The target is a helix-turn-helix domain-containing protein from Amycolatopsis.

Target sequence: MSYTEFCDAGSSVFLTIRQTAWLLGVSESRVSWAIRVGLLRAVRRRSRVAIPVADVQRVLAGGDVR

Starting nanobody (VHH), numbered sequentially along the chain: EVQLVESGGGVVQPGGSLRLSCVASRITIINHTMAWYRQTPGNQRDWLATITSNGFALYADSVKGRFTVSRDNAKNTVYLQMNSLRPEDTALYYCRDLNNLYWGQGTLVTVSS

All structures and outcomes described here are computational predictions rather than measurements.

Round 1 mutates F to A at position 56, in the binder's CDR2. The variant's predicted affinity sinks below that of the starting design, which remains the baseline. F56 rests against target F6 and C7, whereas the alanine variant cannot be placed reliably on the target. A methyl group is probably too small to cover this nonpolar patch.

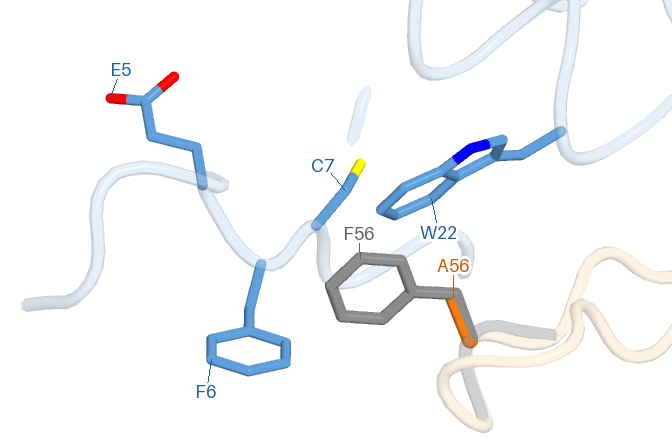
F to A at position 56, laid onto the baseline pose, with the old side chain in gray, the new one in orange and target E5, F6, C7 and W22 in blue. Here and below, any dashes link polar atoms that lie close in one sampled model; the discussion ignores those that don't recur across predictions.

Round 2 combines S to P at position 53 with F to L at position 56, both in CDR2. Modelled association with the target is favored over the baseline, and both mutations are carried forward. S53 has no consistent partner, while P53 lies against target W22, a common pairing of proline with an aromatic ring. L56 keeps the contact with target C7 and exchanges F6 for L23. Either mutation, or both, could account for the gain.

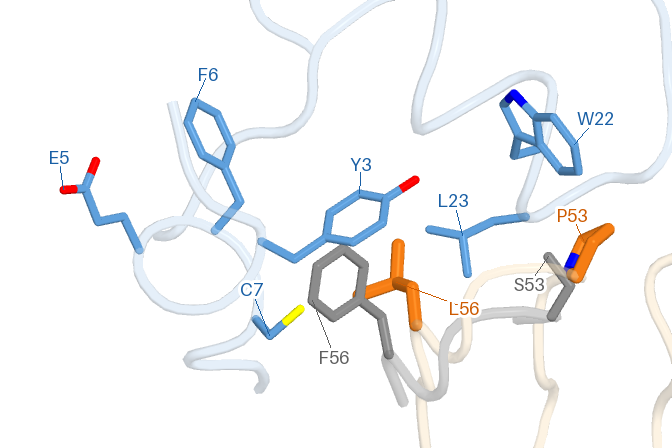
S to P at position 53 and F to L at position 56, with target F6, C7, W22 and L23.

Round 3 mutates L to Y at position 98, in CDR3. This is a heavy loss for predicted binding, and L98 stays. The leucine contacts target L24 and hydrogen-bonds through its backbone to target R66, but the tyrosine variant has no dependable binding mode. The site may be unable to accommodate a larger, rigid ring with a polar tip.

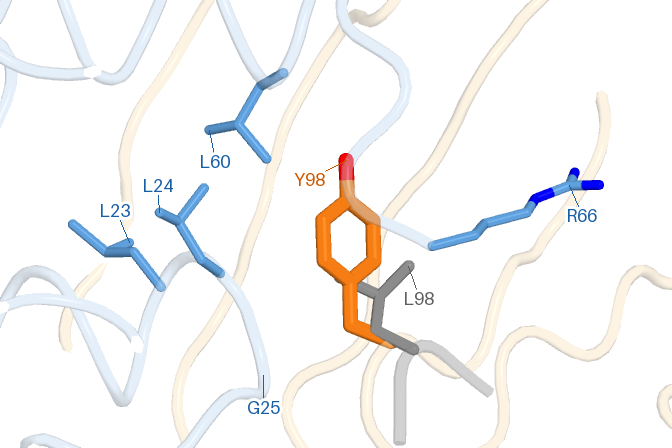
L to Y at position 98, with target L23, L24, G25, L60 and R66.

Round 4 pairs T to Q at position 33, in CDR1, with N to I at position 54, in CDR2. Predicted affinity falls far below the baseline, and neither mutation is kept. T33 hydrogen-bonds to the backbone of target W22 and touches L23, while N54 has no stable contact in the baseline. The variant's placement is uncertain. Disruption of the T33 hydrogen bond is a plausible cause, although the effects of the two mutations cannot be separated.

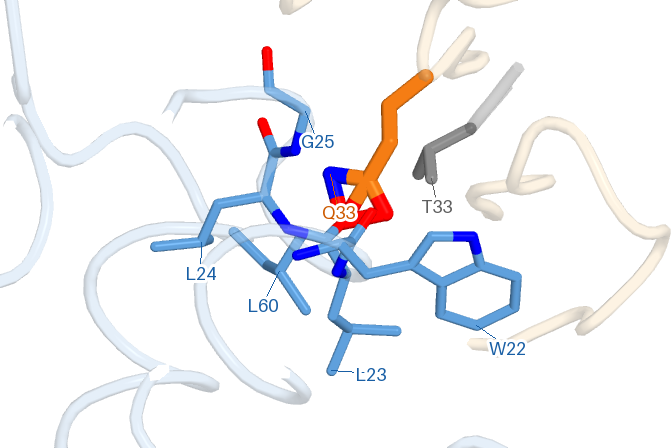
T to Q at position 33, with target W22, L23, L24 and G25.

Round 5 mutates T to F at position 50, in CDR2. Computed association is strongly disfavored relative to the baseline, which is unchanged. T50 sits against target L23, and no convincing complex emerges with phenylalanine in its place. Although the ring suits a leucine partner chemically, it probably needs more room than the site offers.

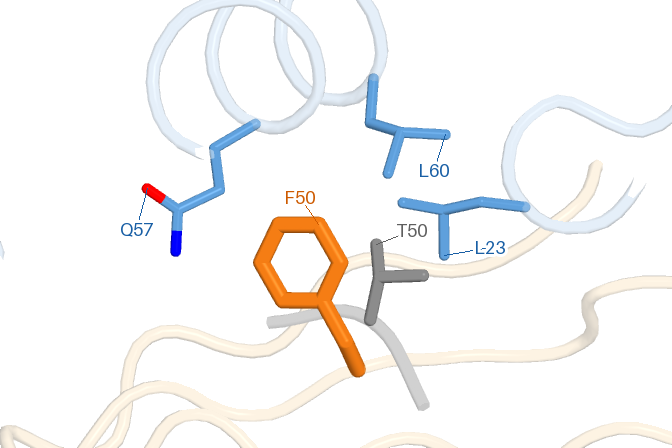
T to F at position 50, with target L23, Q57 and L60.

Round 6 mutates T to W at position 52, also in CDR2. The mutation is a major setback for predicted binding and is discarded. T52 contacts target W22 and L23, whereas the tryptophan variant finds no well-defined position on the target. The bulky indole may hold the loop away from the helix that carries these residues.

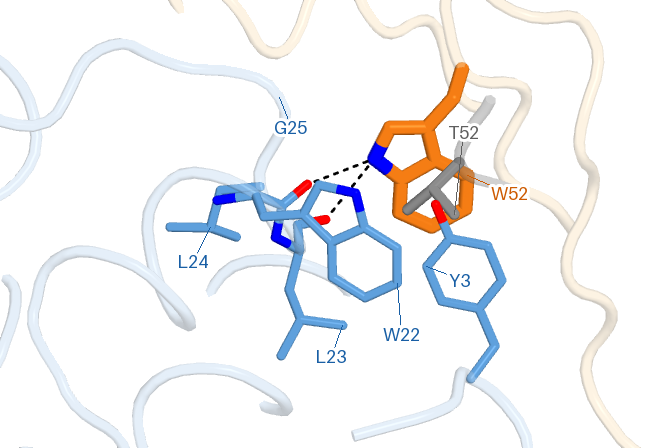
T to W at position 52, with target Y3, W22, L23 and L24.

Round 7 combines L to N at position 56, in CDR2, with L to F at position 101, in CDR3. Expected affinity drops far below the baseline, so both leucines stay. L56 contacts target C7 and L23, and L101 contacts target R66, but the variant's structure is too uncertain to assign contacts. A polar amide is likely a poor match for the nonpolar surface at C7 and L23, though the ring at position 101 may also contribute.

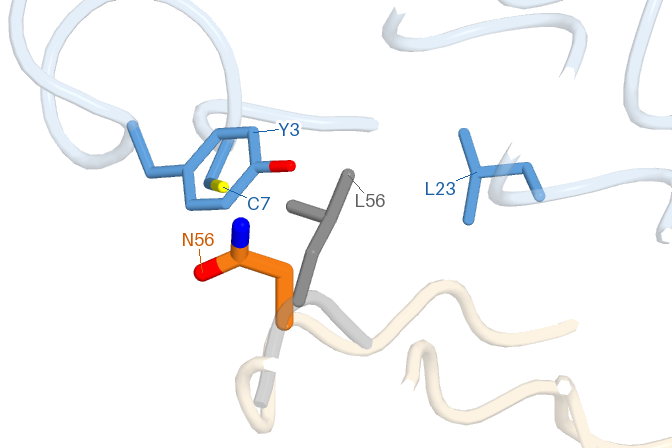
L to N at position 56, laid onto the baseline pose, with target Y3, C7 and L23.

Round 8 makes two CDR2 mutations, L to I at position 56 and L to Y at position 58. For this binder, predicted association is much less favorable than for the baseline, and the pair is dropped. The original leucines share target L23, with L56 also reaching target C7 and L58 reaching target Q57. The variant has no reliable bound arrangement. Branching nearer the backbone at position 56 or added bulk at position 58 could each disturb the fit around L23.

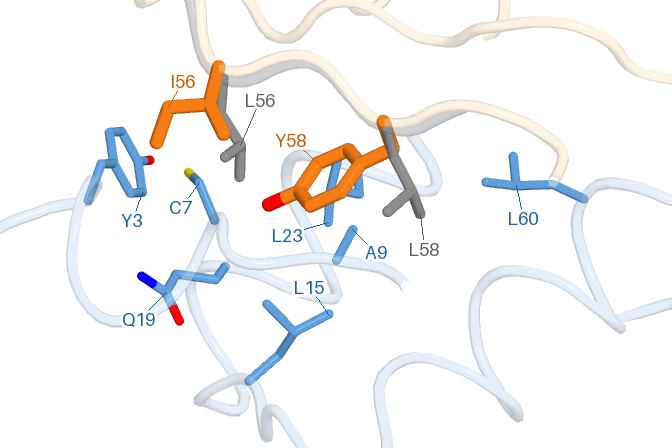
L to I at position 56 and L to Y at position 58, laid onto the baseline pose, with target C7, A9, Q19 and L23.

Round 9 mutates L to M at position 98, in CDR3. The mutation is neutral for predicted binding, and the baseline keeps leucine. M98 preserves the backbone hydrogen bond to target R66 but loses the contact with target L24, while binder T33 gains packing against target W22. These changes may offset each other. Flexible, nonpolar methionine appears to fit where tyrosine does not.

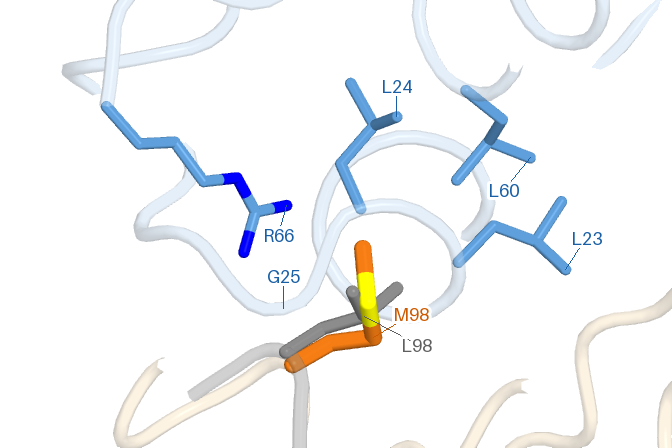
L to M at position 98, with target L23, L24, G25, L60 and R66.

Round 10 mutates T to W at position 33, in CDR1. The variant's computed affinity sinks far below the baseline, and T33 is retained. Threonine lies against target L23 and hydrogen-bonds to the W22 backbone, while tryptophan leaves the complex poorly defined. The mutation removes the hydroxyl and adds considerable bulk, and either could prevent a close approach to the target's main chain.

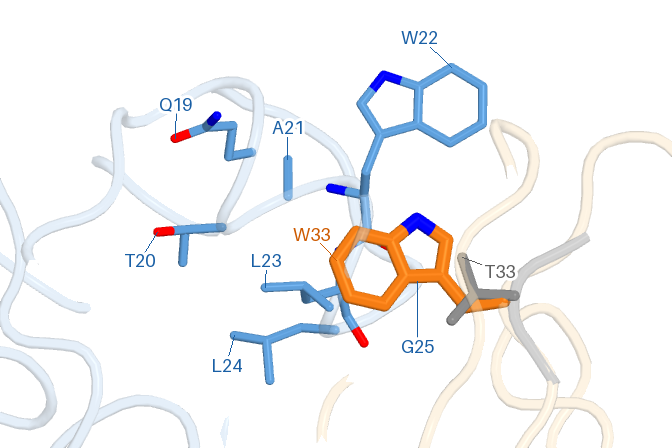
T to W at position 33, laid onto the baseline pose, with target Q19 through G25.

Round 11 mutates T to R at position 50, in CDR2. Modelled association is heavily disfavored relative to the baseline, so the mutation is rejected. The contact between T50 and target L23 gives way to an uncertain placement of the binder. Arginine is long and charged, and burying it beside a leucine is likely to be costly on both counts.

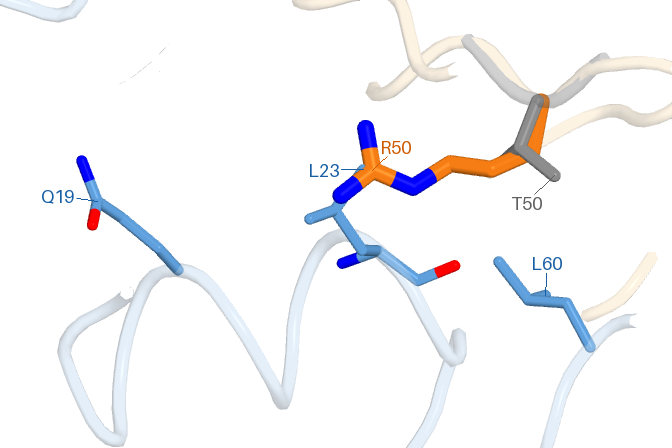
T to R at position 50, laid onto the baseline pose, with target Q19, L23 and L60.

Round 12 mutates T to I at position 33. This is a large loss for predicted binding, and the baseline stands. Isoleucine is branched like threonine and could in principle pack against target L23, but its side chain cannot hydrogen-bond to the W22 backbone, and no trustworthy complex results. Together with the glutamine and tryptophan variants, this suggests a need for a small hydroxyl-bearing residue. All three replacements are larger, however, so size and hydrogen bonding remain confounded.

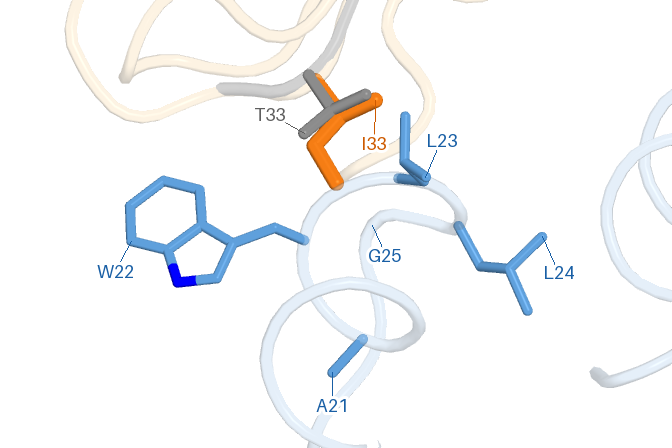
T to I at position 33, laid onto the baseline pose, with target A21 through G25.

Round 13 mutates T to I at position 50. Predicted affinity ends up far below the baseline, and threonine stays. T50 touches target L23, a seemingly natural partner for isoleucine, yet the variant adopts no clear orientation on the target. Aromatic, charged and aliphatic replacements all fare poorly here, which points to tight space or to a role for the hydroxyl that the contacts do not reveal.

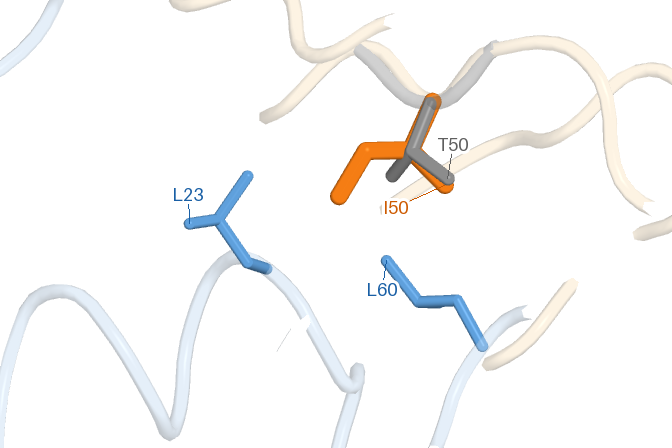
T to I at position 50, laid onto the baseline pose, with target L23 and L60.

Round 14 mutates Y to S at position 59, in CDR2. Computed association is on par with the baseline, which retains tyrosine. Both residues hydrogen-bond to target Q57 through their own backbone, which probably explains why the ring is dispensable. Elsewhere, the backbone hydrogen bond between binder L98 and target R66 disappears without an evident net cost.

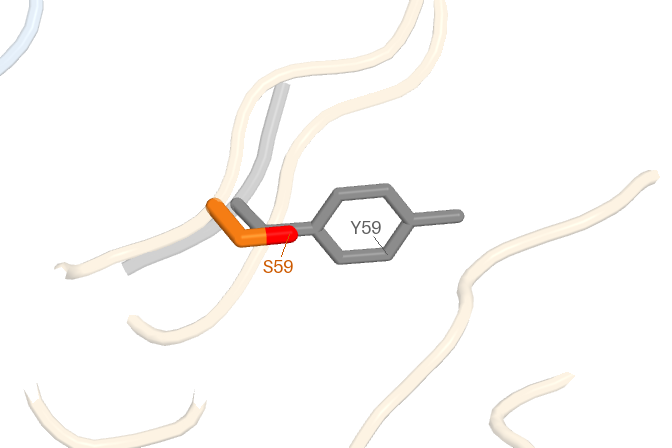
Y to S at position 59, with no target residue near enough to be drawn.

Round 15 mutates T to A at position 52, in CDR2. The mutation is a win for predicted binding and enters the baseline. T52 contacts target W22 and L23, whereas A52 touches only W22, so the contacts alone do not explain the gain. A smaller side chain may let the loop settle more comfortably against the helix, a reading consistent with the poor result for tryptophan.

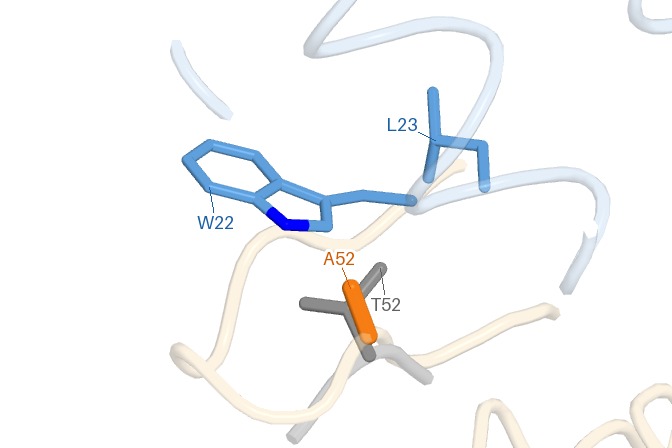
T to A at position 52, with target W22 and L23.

Round 16 mutates A to T at position 57, in CDR2. The variant's predicted affinity rises above the baseline, and the mutation is kept. A57 only grazes target L23. T57 forms backbone-to-backbone hydrogen bonds with target C7 and A9, and its side chain also hydrogen-bonds to the C7 backbone. Neighboring binder L58 gains a contact with target A9. Threonine favors extended conformations, so it may align this stretch with the target loop while its hydroxyl secures the pairing.

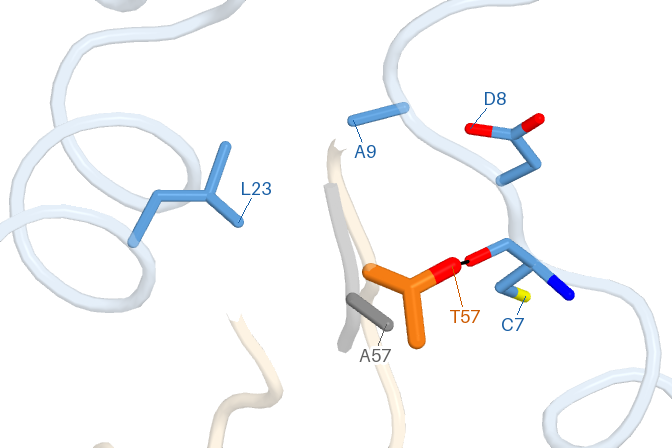
A to T at position 57, with target C7, D8, A9 and L23.

The best design overall carries S to P at position 53, F to L at position 56, T to A at position 52 and A to T at position 57. Its predicted binding is far better than that of the starting design, and its interface is modelled with confidence.

Final sequence: EVQLVESGGGVVQPGGSLRLSCVASRITIINHTMAWYRQTPGNQRDWLATIAPNGLTLYADSVKGRFTVSRDNAKNTVYLQMNSLRPEDTALYYCRDLNNLYWGQGTLVTVSS

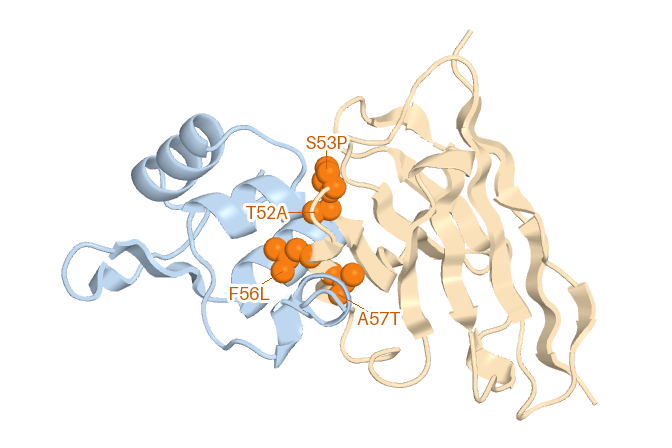
The whole final complex, with the target in pale blue, the binder in pale orange and the side chains that differ from the start as orange spheres.

The predictions favor a binder that surrounds target W22 and L23 with compact side chains. Binder A52, P53 and N54 meet W22, while T33, T50, L56 and L58 gather around L23. Threonine is preferred at position 50 and at position 33, where it also bonds to the W22 backbone. Alanine suits position 52, and position 56 appears to need a sizeable nonpolar residue, although the benefit of L56 is seen only together with P53. Threonine at position 57 extends the interface by hydrogen bonding to the target loop at C7 and A9.

Binder framework residues Y37 and W47, which are never varied, engage the target helix bearing Q57, L60 and A61. Binder position 59 bonds through its backbone and accepts tyrosine or serine, and position 98 accepts leucine or methionine. The predictions argue against larger residues at positions 33, 50 and 52, alanine at position 56 and tyrosine at position 98. They also disfavor the binder combinations N56 with F101 and I56 with Y58. On this target, close fit and hydrogen bonds to the backbone are favored over added bulk.